Biochemist: The target is diphthamide biosynthesis protein 4 from Kickxellaceae, or possibly one domain of it.

Target sequence: MSSTTDYYSILGVPAAATHEEIKRAYYRLSRQEFHQLSMAWETLGDAVRRKQYDQMRTQSQNRARGVVQDEVDLDDMDFDEDTLVYSYPCRCSGQYSIGEADLEAGRDMAPCSDCSLKVRVLYEVAEDDE

Starting minibinder, 87 residues: SPETYRFRMPREDYARLFSSLLRGRRIARRFLRERGIKKKFRSLRRSRDENGNIVFRLTDTDGNEYVMIFEPRGDYLLATLIIFPNQ

Backbone model:
């Protein structure tokens, strides 16, 4: 997925890995001269930078996971009959929104008005011809 | 065994049922909820019967099926609802 550069994945270690496990993974892989591997070690190999990374990773993961994880059933969304827009509250206090015309055109991603999060709108409709 | 119910609907809703699948879904859902059927629907399929009447087949997330047949009757629309419970 092009949306994440996870240093733990680059080193092939779990997020719960010990400092020694991270160090061994880096040394084992260091002869490969990968740019991402060097950035992972510079960050995860220092206790302070690792803590900062983990805090930012949790926040970014929540934003990215919120975009990917957040699926909303169309039946849970509010509908405005004047604007023909479906909406759902975002945790940032904005609204996810998508127009009926967009849904009819096959779009299923409703972005938030105030942040970068989005939700996938779940529904299924079809015309049955004989 | 299936349960069958009949309702009168405003004739004006007939045009909305034709206008788009999403509008038809929304109107059908509203009528079902007003009558105590408060389900999330997995899908809606629209077709026509042998008399040209609009037919909706809805499936809810519990697997129940709801067939709605909409017959124009002059100044009202007769809606027939057939419920096939999931077993």
């Amino acid at each position: 997925m092009s949306s994440t550069t996870d240093y733990y994945s680059i080193l092939g270690v779990p997020a719960a890995a010990t400092h020694e496990e991270i160090k061994r993974a880096y040394y084992r892989l260091s002869r490969q001269e990968f740019h991402q591997l060097s950035m992972a070690w510079e960050t995860l190999g220092d206790a302070v930078r690792r803590k900062q990374y983990d805090q930012m990773r949790t926040q970014s993961q929540n934003r990215a996971r919120g975009v990917v994880q957040d699926e909303v059933d169309l039946d849970d969304m509010d509908f405005d009959e004047d604007t023909l827009v479906y909406s759902y509250p975002c945790r940032c206090s904005g609204q996810y929104s998508i127009g009926e015309a967009d849904l009819e055109a096959g779009r299923d991603m409703a972005p938030c008005s105030d942040c970068s999060l989005k939700v996938r709108v779940l529904y299924e409709v079809a015309e049955d011809d004989e | 065994s299936p349960e069958t119910y009949r309702f009168r609907m405003p004739r004006e809703d007939y045009a909305r049922l034709f206008s788009s699948l999403l509008r038809g879904r929304r109107i059908a859902r509203r009528f079902l909820r007003e009558r105590g059927i408060k389900k999330k629907f997995r899908s809606l399929r629209r077709s026509r019967d042998e008399n040209g009447n609009i037919v909706f087949r809805l499936t809810d997330t519990d697997g129940n099926e709801y067939v709605m047949i909409f017959e124009p009757r002059g100044d009202y629309l007769l809606a027939t609802l057939i419920i096939f419970p999931n077993q």

How does it sit?

Structural biologist: Every structure here is computed, and every change in binding is a prediction rather than a measurement. The binder's second helix lies against an acidic surface, with Leu22 on target Glu100, Leu103, Glu104 and Tyr123, and arginines pairing with target Asp75 and Glu100. Its second strand makes backbone hydrogen bonds with target Glu124, Ala126 and Asp128.

Biochemist: Take the binder mutant combining Leu22Ser and Leu44Tyr. Besides that helix leucine, it replaces the strand residue whose backbone bonds to target Glu124 and Ala126.

Structural biologist: Predicted binding is greatly reduced, and no reliable pose emerges. Serine may leave a hydrophobic gap, or tyrosine may crowd the strand, but the two effects cannot be separated.

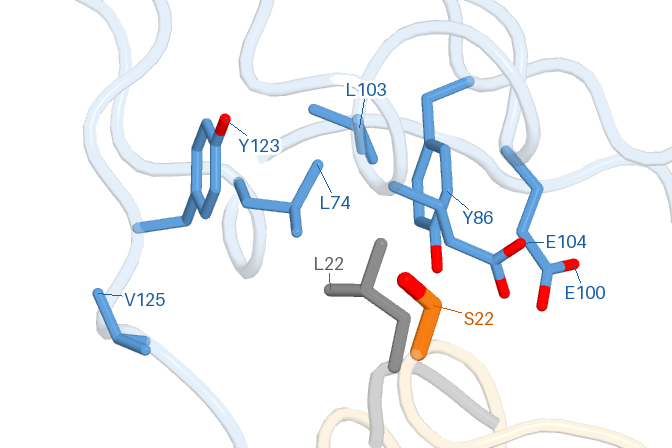
Leu22Ser near target Glu100, Leu103, Glu104 and Tyr123, with the old side chain gray, the new one orange and target residues blue. Each close-up shows one of several predicted models, with close polar atoms joined by dashes; the text counts only contacts that most of the models share.

Biochemist: What about Arg46Lys? That strand arginine forms a salt bridge with target Glu127 and backbone bonds with Ala126 and Asp128.

Structural biologist: It is expected to enhance affinity and becomes the incumbent, the design to beat. Lysine keeps the charge and the same contacts. Binder Leu21 gains packing on target Glu127, while binder Arg45 loses packing on Ala126 and Asp128. None of this clearly explains the gain.

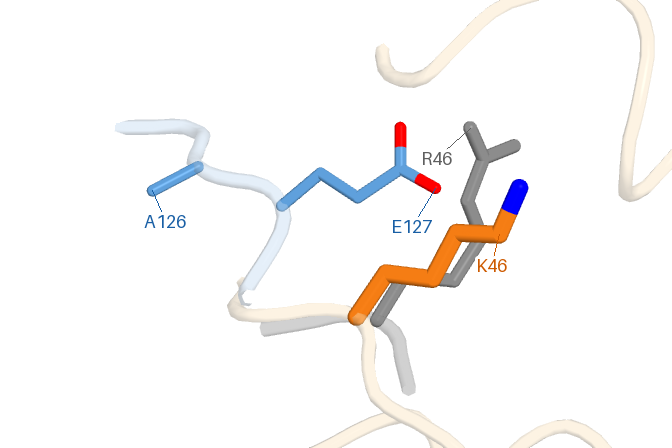
Arg46Lys beside target Ala126 and Glu127.

Biochemist: And Leu21Pro? The leucine, at the start of the second helix, rests on target Val125, Ala126 and Glu127.

Structural biologist: It scores far below the incumbent. Of those partners, proline keeps only Val125. Binder Leu44 also loses its backbone bond to target Glu124, and Arg45 its salt bridge to target Asp128. In this setting, the rigid ring may disturb how helix and strand dock together.

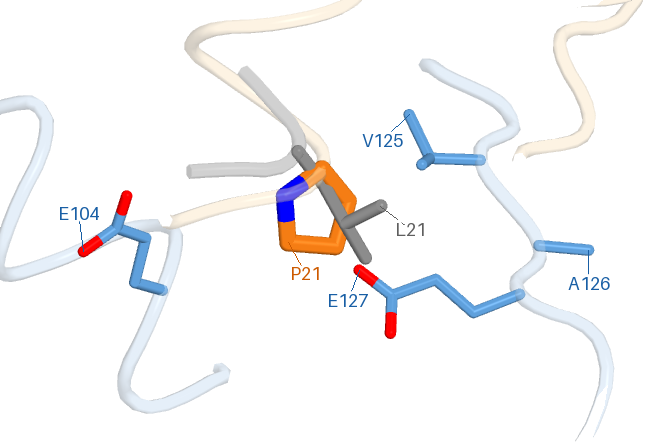
Leu21Pro with target Glu104, Val125, Ala126 and Glu127.

Biochemist: Arg25, on the same helix, pairs with target Asp75. What does Arg25Ile do?

Structural biologist: It is expected to reduce affinity sharply, and the binder has no dependable placement. Isoleucine is shorter and its side chain cannot hydrogen-bond, so it probably leaves Asp75 without a partner at this position.

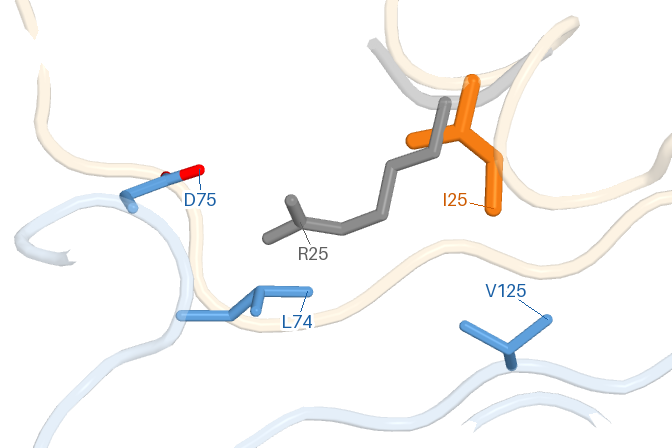
Arg25Ile near target Leu74, Asp75 and Val125.

Biochemist: How does Leu44Val fare? The leucine meets target Glu124 and Ala126 through its backbone.

Structural biologist: Predicted binding is reduced. Valine generally suits strands and preserves those bonds, so the contacts offer no explanation.

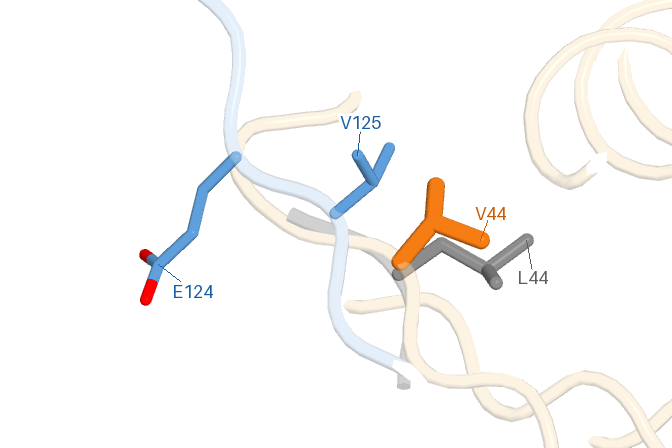
Leu44Val beside target Glu124 and Val125.

Biochemist: Suppose Leu21Pro comes with Arg23Phe. Leu21 lies on target Val125 through Glu127, while Arg23, also in the helix, only grazes target Leu84, Glu100 and Glu104.

Structural biologist: That mutant scores far below the incumbent. Proline again keeps just Val125, and phenylalanine brushes the glutamates. Despite some new strand contacts, binder Leu44 loses its backbone bonds to the target, and Arg26 its hydrogen bond to target Tyr86. Proline alone already brings a large predicted loss, so phenylalanine need not be responsible.

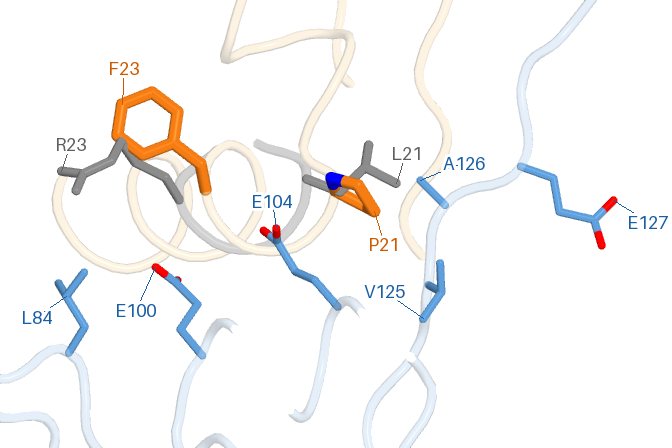
Leu21Pro and Arg23Phe with target Leu84, Glu100, Glu104 and Val125 through Glu127.

Biochemist: What if Arg25Trp replaces the arginine paired with target Asp75?

Structural biologist: Predicted binding is improved, and this becomes the incumbent, carrying Lys46 along. Tryptophan hydrogen-bonds to Asp75 and packs against target Leu74, Asp75, Tyr123 and Val125. Binder Arg42 also gains a salt bridge to target Asp73 and packing on Leu122. The likely lesson is that this site favors reach and a hydrogen-bond donor. Arginine and tryptophan have both, unlike isoleucine, and the indole ring also covers hydrophobic surface.

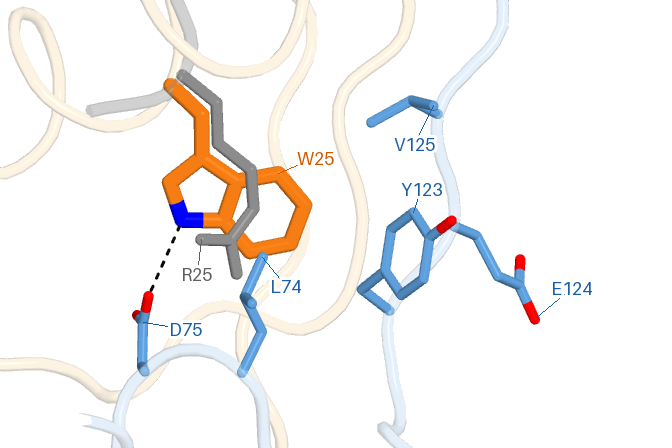
Arg25Trp among target Leu74, Asp75, Tyr123 and Val125.

Biochemist: Ser43 sits in the binder strand against target Glu124. What happens with Ser43His?

Structural biologist: A large drop in affinity is predicted. Histidine adds a hydrogen bond to Glu124, but binder Trp25 loses contact with target Leu74, and Arg42 with target Leu122. The larger ring may shift the binder enough to cost more than the new bond provides.

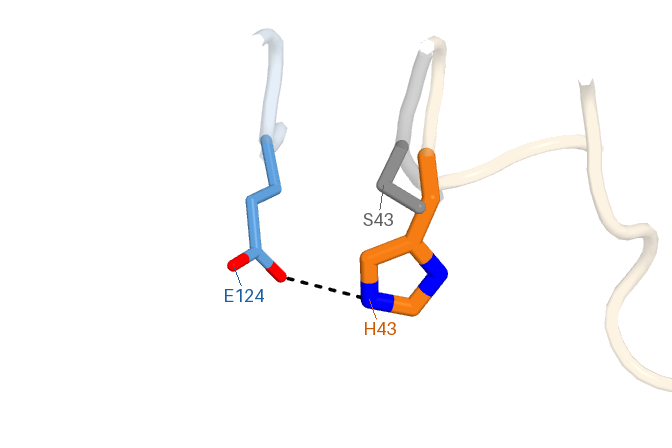
Ser43His beside target Glu124.

Biochemist: Now combine Arg23Phe and Leu44Val. In this incumbent, Arg23 forms a salt bridge with target Glu100, and Leu44 has its backbone bonds to target Glu124 and Ala126.

Structural biologist: The pair scores above the incumbent and replaces it. Phenylalanine makes no lasting target contact, while valine keeps the backbone bonds and adds packing on target Val125. Binder Arg16 gains a salt bridge to target Glu81, and the backbones of Leu21 and Leu22 bond to target Glu104, though the helix gives up some packing on Tyr123 and Val125. The binder may be settling differently. Neither swap can take the credit alone, especially as valine by itself reduces predicted binding in the earlier background.

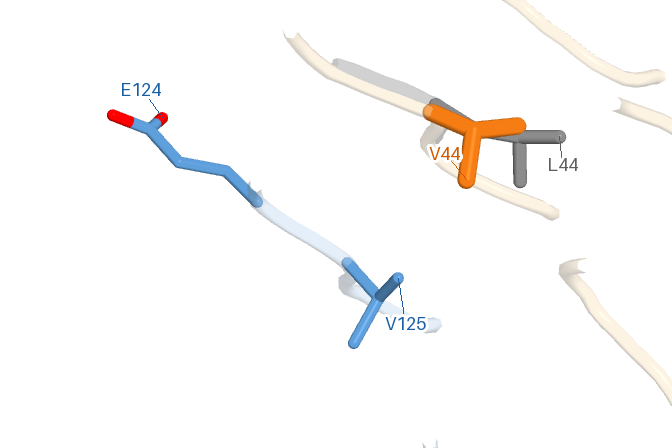
Leu44Val beside target Glu124 and Val125, with the old binder laid onto the new pose.

Biochemist: What about Lys46Tyr, where lysine pairs with target Glu127?

Structural biologist: Predicted binding is much reduced. Tyrosine retains the backbone bonds and packing on Glu127, but the salt bridge is gone, and binder Lys40 loses packing on target Asp76. Since lysine and arginine both make that bridge, positive charge probably matters here.

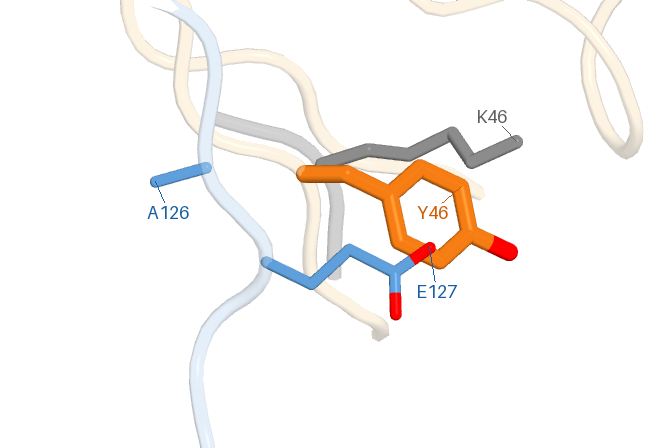
Lys46Tyr beside target Ala126 and Glu127.

Biochemist: And Arg11Met with Lys46Arg? Arg11, in the first helix, has no persistent target contact, whereas Lys46 bridges to target Glu127.

Structural biologist: Predicted binding is essentially unchanged, so the incumbent stays. Methionine makes no steady contact either, and arginine reproduces the lysine's interactions. Either positive residue seems to serve in this background, although the accompanying swap blurs the comparison.

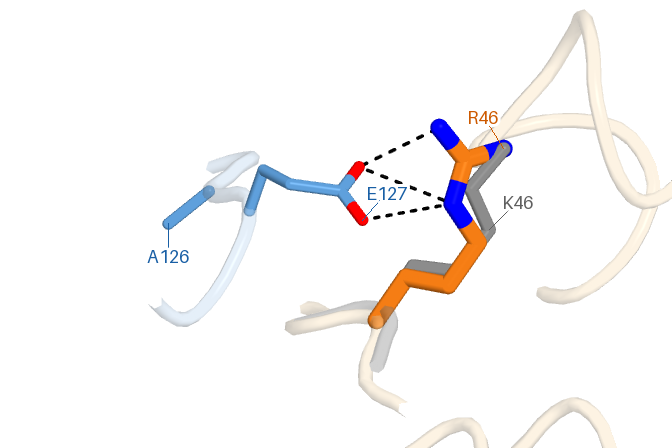
Lys46Arg beside target Ala126 and Glu127.

Biochemist: Met9, in the binder's first strand, has no regular target partner. Does Met9Ala matter?

Structural biologist: It scores about level with the incumbent. Alanine also stays off the target, so binding probably depends little on this side chain.

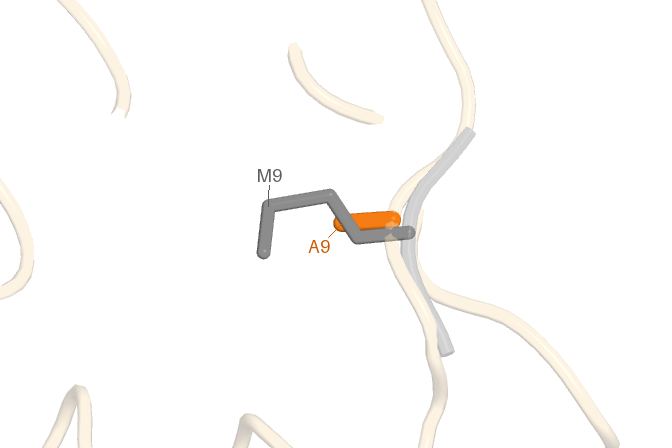
Met9Ala, with no target residue close enough to draw.

Biochemist: What does Leu21Pro do in the present incumbent? Here the leucine touches target Ala126 and bonds through its backbone to target Glu104.

Structural biologist: Predicted binding is about the same, and leucine stays. Proline has no backbone NH to donate, but it packs on target Glu104, Val125 and Glu127, and the strand's backbone bonds survive. Helix starts can often accommodate proline, and the swaps adopted since its earlier losses may give it a better fit. Its cost evidently depends on the surrounding design.

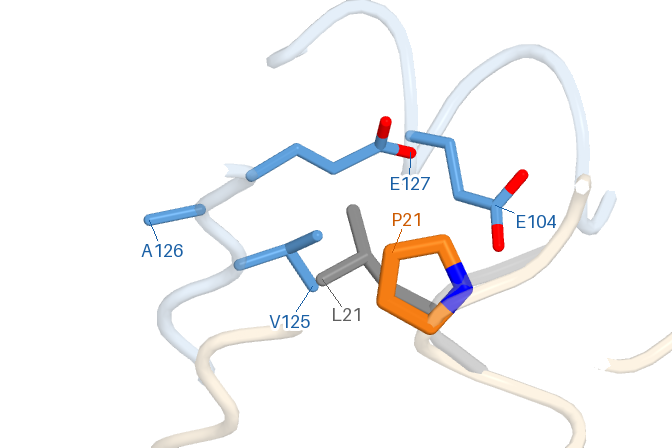
Leu21Pro with target Glu104, Val125, Ala126 and Glu127.

Biochemist: How about Ile37Leu, in a binder loop without steady target contact?

Structural biologist: No real change in affinity is expected. The new leucine also stays clear. Binder Leu21 picks up target Val125 while Arg16 loses its bridge to target Glu81, suggesting that bridge is dispensable.

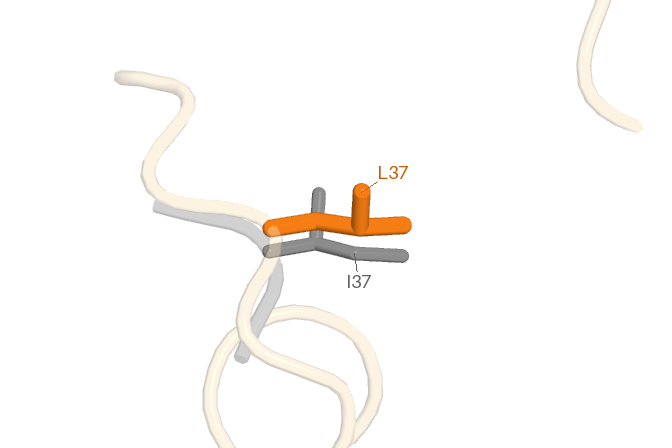
Ile37Leu, with no target residue near enough to show.

Biochemist: Add Thr4Val to Ile37Leu, then. Thr4 is in the first strand, and neither residue engages the target.

Structural biologist: Together they score much like the incumbent. Binder Leu21 again touches target Val125, but both new side chains remain off the interface, which probably accounts for the lack of effect.

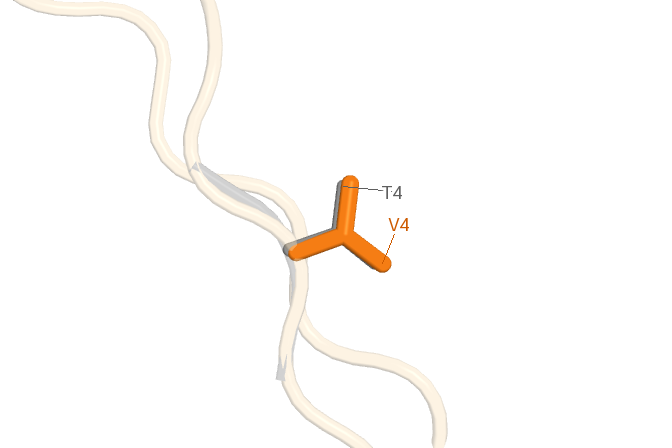
Thr4Val, with no target residue within drawing range.

Biochemist: And Ile54Leu, at a third-strand position with no sustained target contact?

Structural biologist: Predicted binding holds steady. Leucine preserves the size and hydrophobic character and finds no target partner.

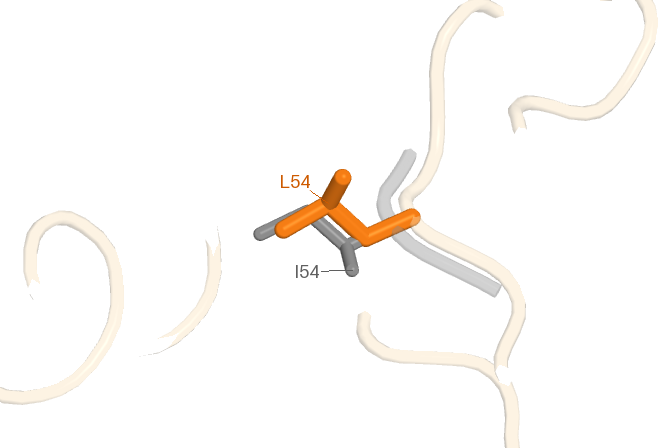
Ile54Leu, with no target residue close enough to appear.

Biochemist: Phe18Glu puts a charge in the first helix, where phenylalanine has no consistent target contact. What follows?

Structural biologist: Expected affinity is about unchanged. Glutamate forms no stable contact either, so it presumably sits clear of the acidic site. That does not establish that the binder's own stability is unaffected.

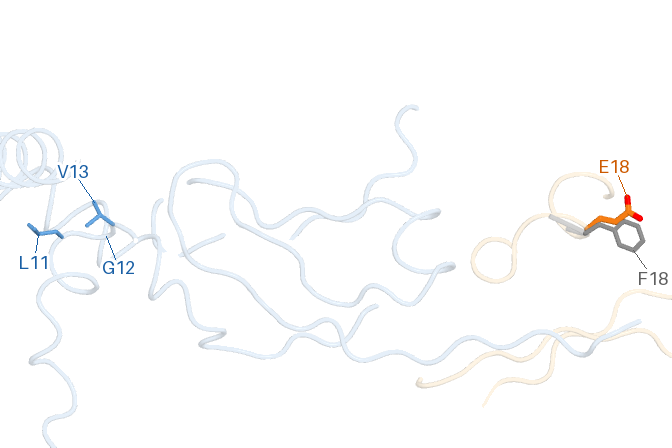
Phe18Glu with target Leu11, Gly12 and Val13.

Biochemist: What about Asn53Tyr? That third-strand asparagine has no lasting hold on the target.

Structural biologist: It scores roughly even with the incumbent, which stays. Binder Leu21 gains packing on target Val125, but the tyrosine itself finds no steady partner, so its extra surface apparently goes unused.

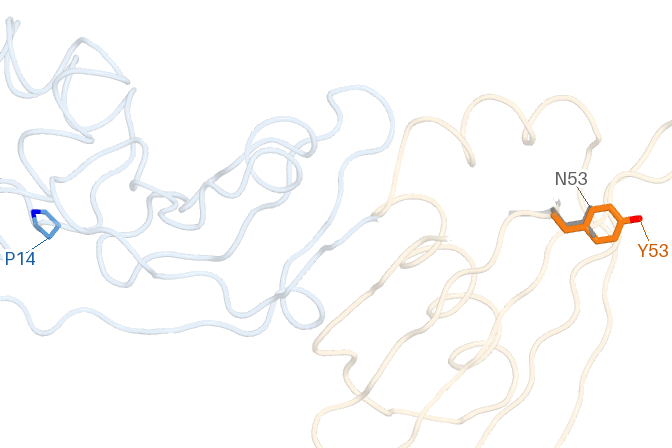
Asn53Tyr with target Pro14.

Biochemist: Which design comes out best overall?

Structural biologist: The one carrying Arg23Phe, Arg25Trp, Leu44Val and Arg46Lys. Its predicted binding is greatly improved over the start, and its interface is modelled with confidence.

Final sequence: SPETYRFRMPREDYARLFSSLLFGWRIARRFLRERGIKKKFRSVRKSRDENGNIVFRLTDTDGNEYVMIFEPRGDYLLATLIIFPNQ

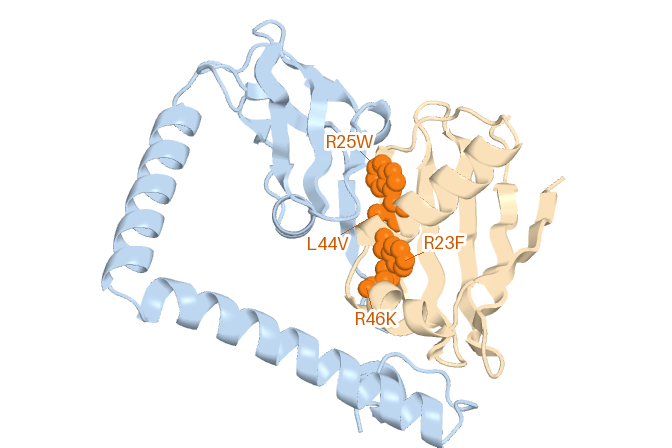
The whole final complex, with the target pale blue, the binder pale orange and side chains that differ from the start as orange spheres.

Biochemist: So what does this target want from a binder?

Structural biologist: The predictions favor a strand paired along target Glu124 through Asp128, beside a helix covering the hydrophobic patch among the acidic residues. On the helix, they favor tryptophan at binder position 25, bonding to target Asp75 while covering Leu74 and Tyr123. Leu22 sits against target Leu103 and Val125, though its contribution is never isolated. On the strand, they favor a small serine at 43 and a positive side chain at 46, facing target Glu127. Valine at 44 is favored in the company of Phe23 and Trp25.

Other positive residues complement the target in the model, though no swap tests them: binder Arg26 meets Glu100, Arg29 meets Asp75, Lys40 and Arg42 meet Asp73, and Arg45 meets Asp128.

The predictions argue against isoleucine at binder position 25, histidine at 43, tyrosine at 46, and Ser22 combined with Tyr44. Proline at 21 is at best neutral, and swaps away from the interface bring no predicted gain on their own.